Student: The target is phosphoribosyl-AMP cyclohydrolase from Pelotomaculum thermopropionicum: MPFDLDSLKYNEAGLVPAIVQDAGTGAVLMMAYMNREALEKTLATGETWFWSRSRKAFWHKGETSGNVQRVKEVLYDCDRDTLLVKVEQHGAACHEGYYSCFHYRLERDGSVTVVGEKQFDPEQVYGKR

The starting nanobody, numbered sequentially along its chain, is: QVQLQESGGGLVQPGGSLRLSCAASGFTFSRYFMSWVRQAPGEGREWVSGITPSGSFTDYADSVKGRFTIARDNVKNTLYLLMDSLKSDDTAVYYCAKVRFGRAWYLLENIDSWGQGTQVTVSS

The two are predicted to dock like this:
């Protein structure tokens, strides 16, 4: 029988965190939030949709850049309060142009190292920041 | 057993309207993503519209956007398609379709049950 989307433990704002992982490489690409409707949009379209807390609006990942995330699998954790969304990603998850949003490594001496490769120039896609 | 029975088709003039219904039984209707799919004479099947279990999100093929409205009544276990401003290109058999849970509704391989279809004919 189909899973009840209302059985997830949405927080006080009606949101669950969604960790996005590359289904092929296993790399964690990003984390964002979904309300119930964003999860429904994600399942219905096969592409990730999130709820932007700052804009109070739905966010279709990759719509502007073309770097959509095609859903392969959606998992929930044992507490039902977190989603893991496995995707086939074409291009970069990060608006800064990197494959993963997790590309700043905090070193033991307190310095920061950029890890990973830039996939595109954000100025060419989004214009000047 | 899953049953999907469409009704409401018929002959209509260009610019006219029809409301299709699909009575569903044999499954928990309110938990499923549903679609309408059509097949014009001599053509393959074309996804028309989809609706989420709660009805909170709907989407449409570009060819029908702004003219067709999908709806559902989870109490009566019925799916609807309101078709306005009908054109000759809308002539087809229209199928109610149960989408496999968690799968994209516009991909026909994700449909696990089909109705028998109802004929819509738009002619002057």
């Amino acid at each position: 029988m189909p899973f009840d989307l209302d059985s997830l433990k949405y927080n006080e704002a009606g949101l669950v965190p969604a960790i996005v992982q590359d289904a092929g490489t296993g790399a964690v690409l990003m984390m964002a939030y979904m309300n119930r409707e964003a999860l429904e949009k994600t399942l219905a379209t096969g592409e990730t949709w999130f709820w932007s807390r700052s804009r109070k609006a739905f966010w279709h990942k990759g719509e502007t850049s073309g770097n959509v995330q095609r859903v392969k699998e959606v998992l929930y954790d044992c507490d039902r309060d977190t989603l893991l969304v496995k995707v086939e990603q074409h291009g970069a998850a990060c608006h800064e142009g990197y494959y993963s949003c997790f590309h700043y490594r905090l070193e033991r001496d307190g310095s920061v190292t950029v890890v990973g490769e830039k996939q595109f120039d954000p100025e060419q896609v989004y214009g000047k920041r | 057993q899953v049953q999907l029975q469409e009704s409401g088709g018929g002959l209509v003039q260009p610019g006219g309207s029809l409301r299709l219904s699909c009575a569903a039984s044999g499954f928990t209707f309110s938990r499923y993503f549903m679609s309408w799919v059509r097949q014009a004479p001599g053509e393959g099947r074309e996804w028309v519209s989809g609706i989420t279990p709660s009805g909170s999100f709907t989407d449409y093929a570009d060819s029908v956007k702004g003219r067709f409205t999908i709806a559902r009544d989870n109490v009566k276990n019925t799916l609807y398609l309101l078709m306005d401003s009908l054109k000759s290109d809308d002539t087809a058999v229209y199928y109610c379709a149960k989408v496999r849970f968690g799968r994209a509704w516009y991909l026909l391989e994700n449909i696990d049950s089909w109705g028998q279809g109802t004929q819509v004919t738009v002619s002057s």

Tutor: Every structure and binding outcome here is a computed prediction, not a measurement.

Student: The first candidate has Ser54Arg and Ala104Gln. Binder Ser54 hydrogen-bonds to target Glu40, while Ala104 grazes the target from Leu43 to Gly46. Does the binder attach better?

Tutor: No, it is predicted to attach about as before, so neither replacement stays. Arg54 trades the Glu40 bond for a salt bridge to target Asp6, but sits near the like-charged target Arg36. Gln104 rests on target Gly46, and binder Thr52 loses its Glu40 bond. Gains and losses may cancel.

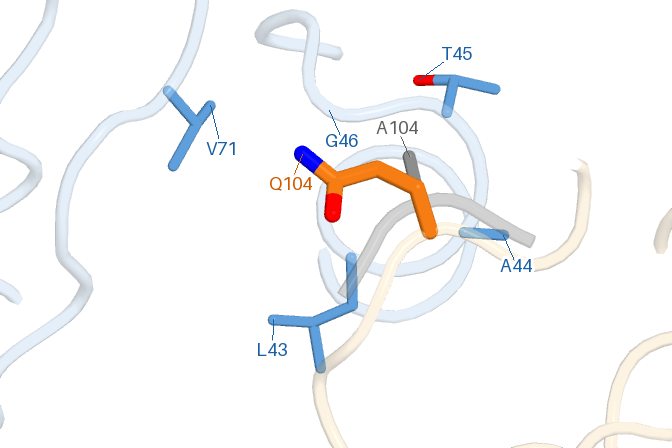
Ala104Gln, with the old side chain gray, the new one orange, and target Leu43 to Gly46 and Val71 blue. Dashes in these pictures mark polar contacts in a single prediction; the text follows the consensus of the predictions, so the two can differ.

Student: What is your verdict on Arg31Asp with Arg103Phe? Binder Arg31 salt-bridges to target Asp4 and hydrogen-bonds to the Pro2 backbone; Arg103 hardly reaches target Leu43 and Ala44.

Tutor: Neither help nor hindrance in the model, so the start remains the running best. Asp31 keeps only packing against Pro2. Phe103 lies against target Leu43, Val71, Glu73 and Val74 and forms a backbone hydrogen bond with Leu43, perhaps offsetting the lost salt bridge.

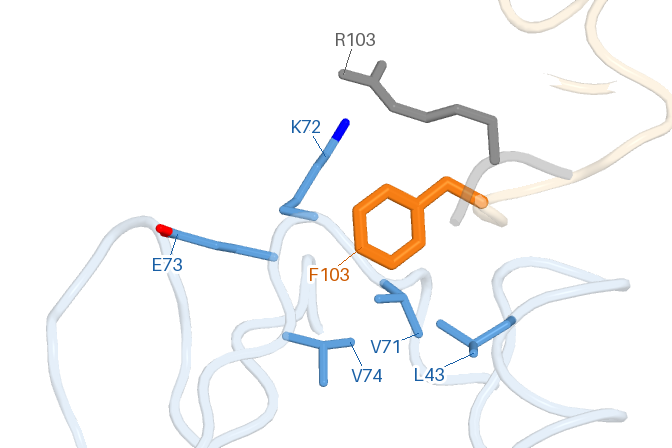
Arg103Phe beside target Leu43 and Val71 to Val74.

Student: Do Arg103Glu and Ala104Pro, at CDR3 positions that only skim the target around Leu43 and Ala44, make the binder less effective?

Tutor: No, slightly more effective by prediction, and this becomes the running best. Glu103 scarcely meets Leu43, while Pro104 settles against target Thr45 and Gly46. Proline may also steady the loop, though neither replacement can be credited alone.

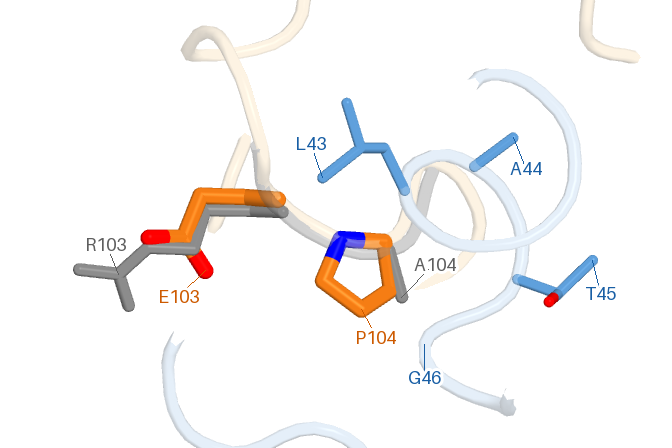
Ala104Pro and Arg103Glu beside target Leu43 to Gly46.

Student: Binder Phe33 touches target Glu40, Leu43 and Ala44, and Phe57 covers Lys41, Ala44 and Thr45 on the same helix. Is attachment better after Phe33Val and Phe57Trp?

Tutor: No, the binder is expected to attach less well. Val33 barely reaches Ala44. Trp57 contacts target Lys41 and Phe58 and bonds to the Glu37 backbone, leaving Ala44 and Thr45. Poorer coverage of that end of the helix is a likely cause.

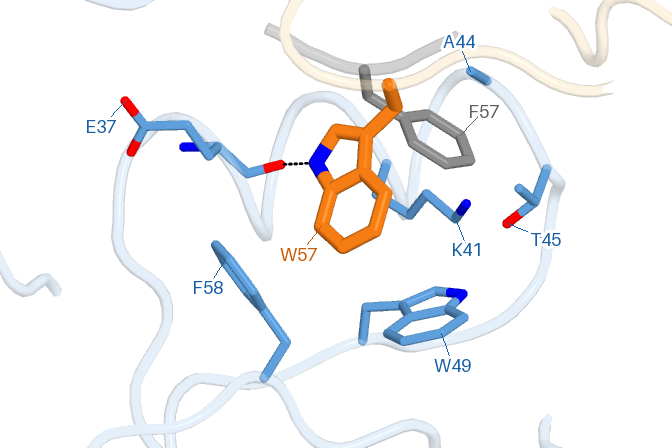
Phe57Trp with target Glu37, Lys41, Ala44, Thr45 and Phe58.

Student: Are Arg31Asp and Trp105Phe a help or a hindrance? Arg31 holds target Pro2 and Asp4; Trp105 packs against target Ala44 and bonds to it backbone to backbone.

Tutor: A large predicted hindrance, with no reliable bound arrangement. Asp31 might be repelled by Asp4, this time without Phe103 to compensate, but there are no contacts to confirm that.

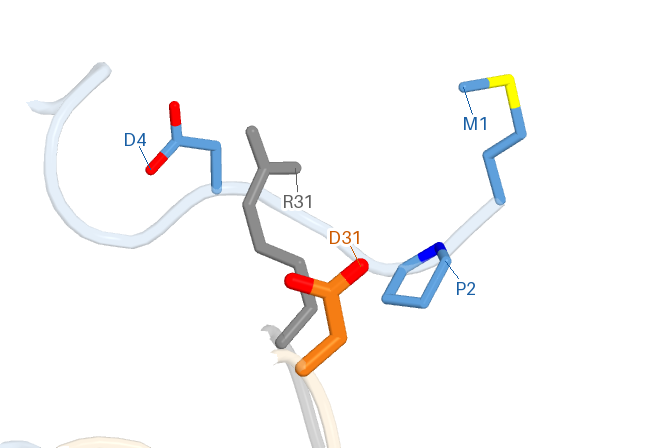
Arg31Asp near target Met1, Pro2 and Asp4.

Student: Do Pro104Asn and Trp105Phe weaken binding? The old residues sit on target Thr45 and Gly46, and on Ala44, respectively.

Tutor: No, computed binding is about equal, and the running best stands. Asn104 hydrogen-bonds to the Thr45 backbone, while Phe105 preserves the Ala44 contacts. A backbone bond needs no particular side chain, which may explain this tolerance and casts suspicion on Asp31 in the previous candidate.

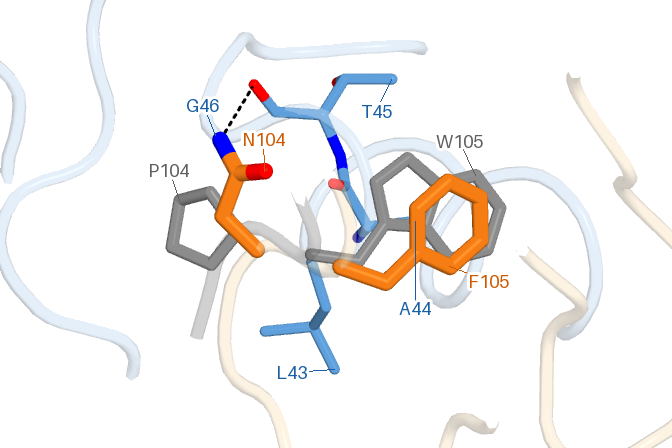
Pro104Asn and Trp105Phe beside target Leu43 to Gly46.

Student: Binder Thr52 hydrogen-bonds to target Glu40, and Phe101 lies against target Pro2 and Phe3. Do Thr52Asn and Phe101Ile improve attachment?

Tutor: No, predicted attachment is far worse, and the binder cannot be placed with confidence. Isoleucine lacks the broad aromatic face, and asparagine may not reproduce threonine's hydroxyl bond. Either could be responsible.

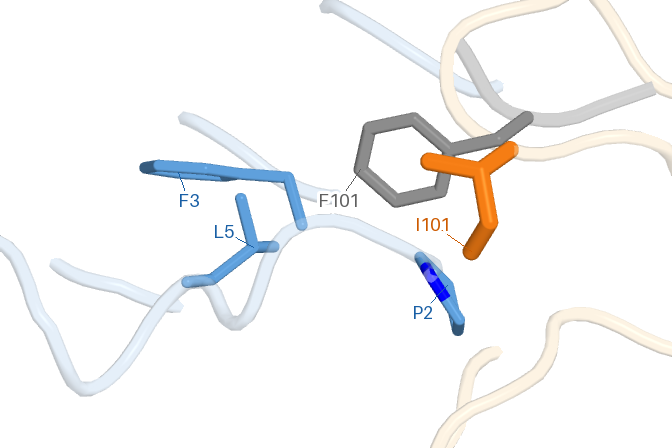
Phe101Ile near target Pro2, Phe3 and Leu5.

Student: How do you judge Phe33Asn with Phe101Ile? These rings meet the target's helix around Leu43 and its N-terminal segment, respectively.

Tutor: A major hindrance, the model suggests, leaving no trustworthy pose. Removing both rings plausibly sacrifices much nonpolar packing, although their shares cannot be separated.

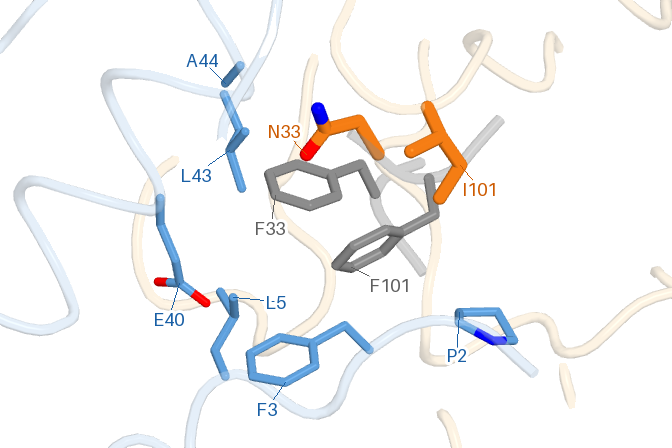
Phe33Asn and Phe101Ile with target Pro2, Phe3, Leu5, Glu40, Leu43 and Ala44.

Student: Do Arg31Asp and Phe101Asn make the binder less effective? Together the old residues grip target Pro2, Phe3 and Asp4.

Tutor: Yes, far less effective in the prediction, with its placement uncertain. An acid beside Asp4 and a polar amide beside Phe3 would both seem poorly matched to this segment.

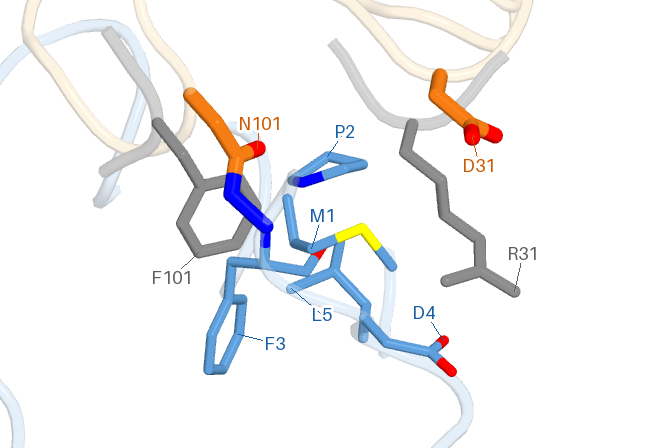
Phe101Asn and Arg31Asp beside target Met1 to Leu5.

Student: Does it attach better with Phe33Gln and Gly102Asp? Phe33 rests on target Glu40, Leu43 and Ala44, while Gly102 just brushes Leu43.

Tutor: No, modelled attachment is much poorer, and no convincing complex emerges. Glutamine removes the ring, and aspartate adds bulk and charge near a leucine, so either may disrupt packing.

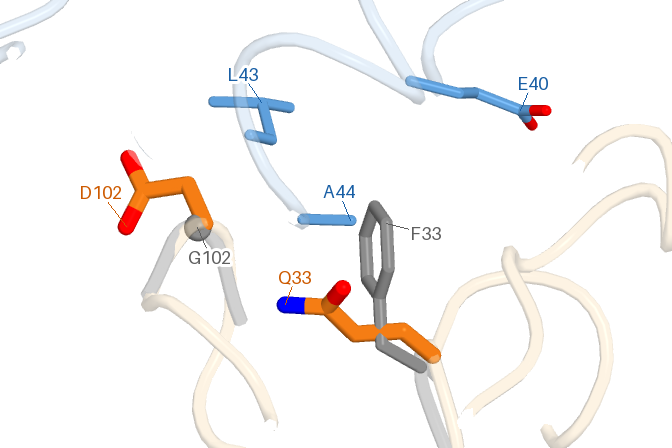
Phe33Gln and Gly102Asp near target Glu40, Leu43 and Ala44.

Student: What about Phe57Gln with Glu103Tyr: help, hindrance or neither? Phe57 covers target Lys41, Ala44 and Thr45; Glu103 hardly touches target Leu43.

Tutor: A severe predicted hindrance, without a dependable pose. Position 103 has already accommodated an aromatic ring, so losing Phe57 is the likelier cause, though that is not isolated.

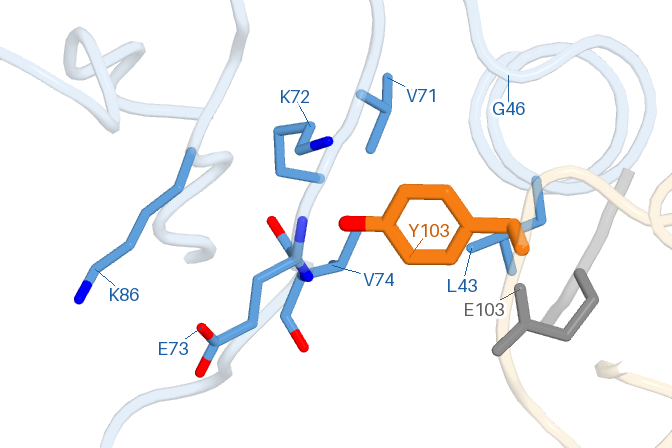
Glu103Tyr with target Leu43, Gly46, Val71 to Val74 and Lys86.

Student: Binder Arg31 pairs with target Asp4, and Ser56 hydrogen-bonds to target Glu40. Do Arg31Val and Ser56Tyr impair binding?

Tutor: Yes, expected binding is far poorer, and the bound position is unresolved. Valine cannot form the salt bridge, and tyrosine may be too long to put its hydroxyl where serine does.

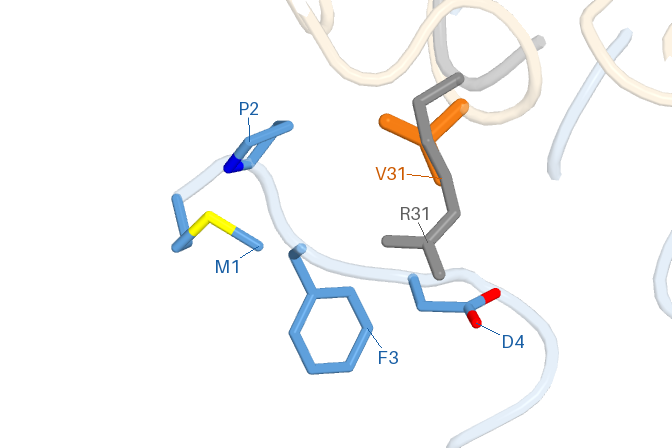
Arg31Val beside target Met1 to Asp4.

Student: Is attachment better with Phe57Tyr and Gly102Val? Phe57 lies on target Lys41, Ala44 and Thr45, and Gly102 skims target Leu43.

Tutor: No, it is predicted to be far worse, with no credible pose to explain why. Tyrosine retains the ring, so perhaps the loop needs glycine's smallness or flexibility, but the added hydroxyl could also interfere.

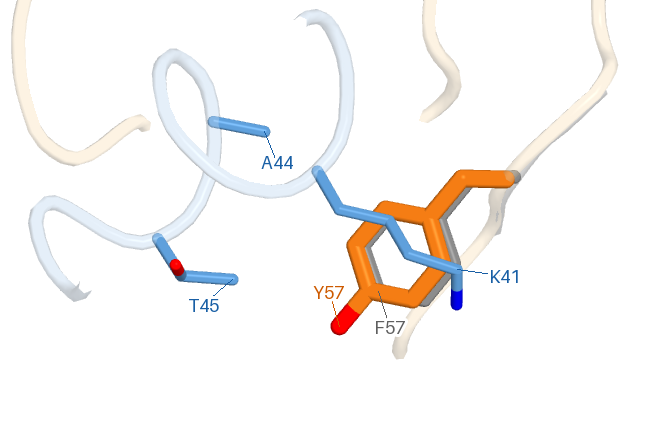
Phe57Tyr near target Lys41, Ala44 and Thr45.

Student: Your verdict on Tyr32Met and Phe57Trp? Tyr32 touches target Pro2, and Phe57 has those same helix contacts.

Tutor: A predicted help, and both enter the running best. Met32 still meets Pro2, though binder Phe101 no longer does. Trp57 keeps target Lys41, Ala44 and Thr45, unlike when paired with Val33, suggesting that Phe33 supports its placement. These contacts do not explain the gain.

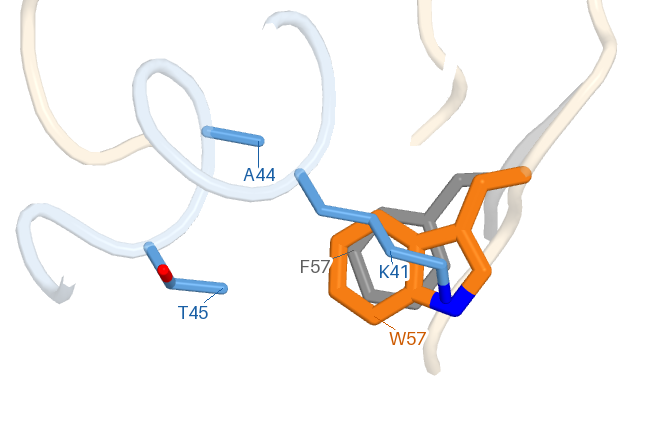
Phe57Trp near target Lys41, Ala44 and Thr45.

Student: Do Thr28Val and Pro53His make the binder less effective? Thr28 grazes target Met1 and Pro2; Pro53 leans on target Glu40.

Tutor: Yes, much less effective as computed. His53 contacts target Leu5 and hydrogen-bonds to Arg36 and Glu40, while Val28 only brushes Met1. However, Glu40 loses its bonds to binder Thr52 and the Ser54 backbone. The new bonds may come at the cost of a well-fitted CDR2 loop.

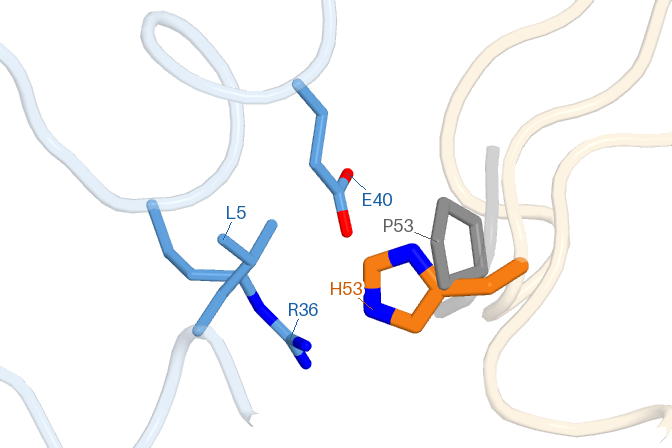
Pro53His with target Leu5, Arg36 and Glu40.

Student: Binder Arg31 now touches target Met1 as well as Pro2 and Asp4, and Ser54 bonds to target Glu40 through side chain and backbone. Do Arg31Met and Ser54Tyr improve attachment?

Tutor: No, predicted attachment is far weaker. Met31 packs against Pro2 and Asp4 without the salt bridge or hydrogen bond. Tyr54 bonds to target Asp4 and Asp6 but retains only its backbone bond to Glu40. The new contacts apparently cannot replace the original polar ones.

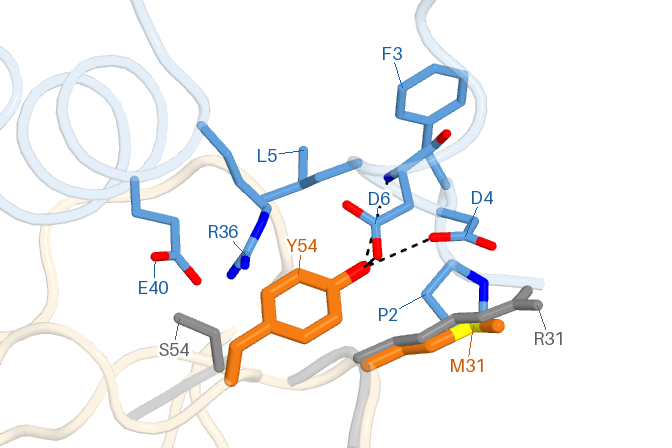
Ser54Tyr and Arg31Met with target Pro2 to Asp6, Arg36 and Glu40.

Student: Do Arg31Trp and Ser56Lys help or hinder? Arg31 bonds to target Pro2 and Asp4, and Ser56 to target Glu40.

Tutor: They hinder greatly in the model. Trp31 lies along target Pro2 to Asp4 without those bonds. Lys56 leaves Glu40 for a salt bridge with target Glu37, and binder Trp57 loses target Ala44 and Thr45. The new charge pair probably cannot repay those losses.

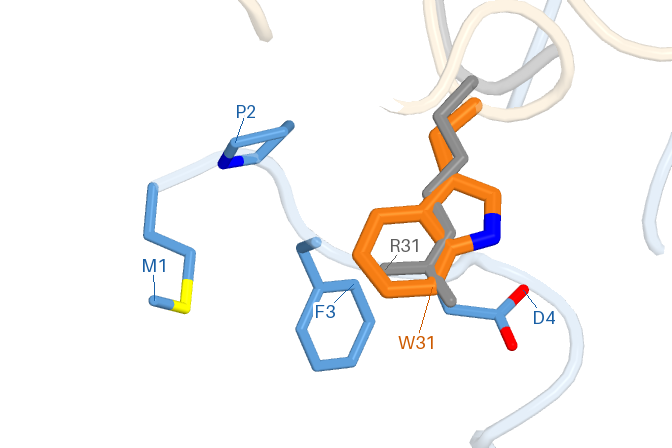
Arg31Trp beside target Met1 to Asp4.

Student: Do Trp57Phe and Trp105Phe make it less effective? Trp57 covers target Lys41, Ala44 and Thr45; Trp105 has packing and a backbone bond with Ala44.

Tutor: No, more effective by prediction, and both are kept. The phenylalanines preserve those contacts, although binder Tyr106 loses a hydrogen bond to the Thr45 backbone. Smaller rings may fit better together here, but the contacts give no clear explanation.

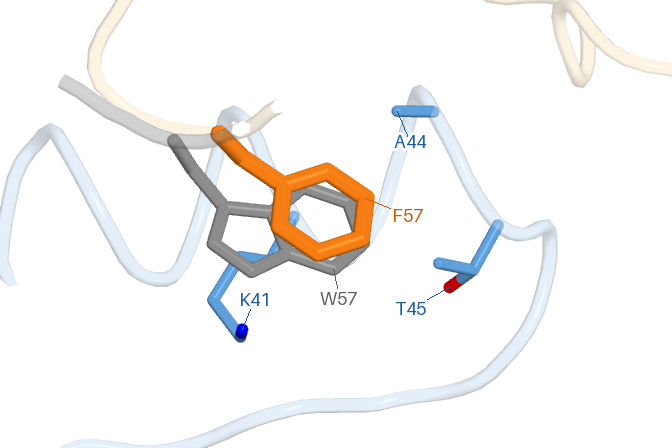
Trp57Phe near target Lys41, Ala44 and Thr45.

Student: Which design is best overall?

Tutor: This last one, with a confidently modelled interface and far better predicted binding than the start. It carries Tyr32Met, Arg103Glu, Ala104Pro and Trp105Phe, with Phe57 restored: QVQLQESGGGLVQPGGSLRLSCAASGFTFSRMFMSWVRQAPGEGREWVSGITPSGSFTDYADSVKGRFTIARDNVKNTLYLLMDSLKSDDTAVYYCAKVRFGEPFYLLENIDSWGQGTQVTVSS

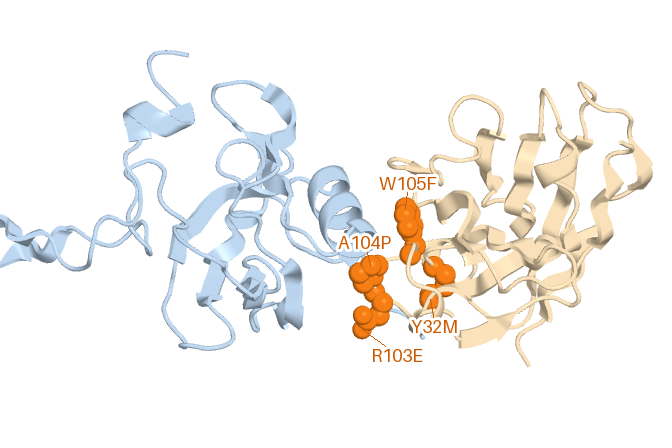
The final complex, with the target pale blue, the binder pale orange and side chains differing from the start as orange spheres.

Student: So what does this target want from a binder?

Tutor: At its N-terminus, the predictions favor binder Arg31, whose long, positive side chain reaches target Asp4 and the Pro2 backbone. Nonpolar packing surrounds it, with Met32 on target Pro2 and Phe101 on target Phe3 and Leu5.

On the helix, they favor small hydroxyl side chains at binder Thr52, Ser54 and Ser56 around target Glu40, with Pro53 retained. The binder's Phe33 and Phe57 rings cover the surface around target Ala44, while binder Pro104, Phe105 and Tyr106 meet the helix end, including a backbone bond to Ala44.

They disfavor candidates that remove the rings at binder positions 33, 57 or 101 or enlarge Gly102, and usually those that replace Arg31 or put bulky residues around target Glu40. Because replacements come in pairs, these individual preferences are inferences. The predicted gains all come from modest adjustments that keep the central polar bonds and aromatic packing.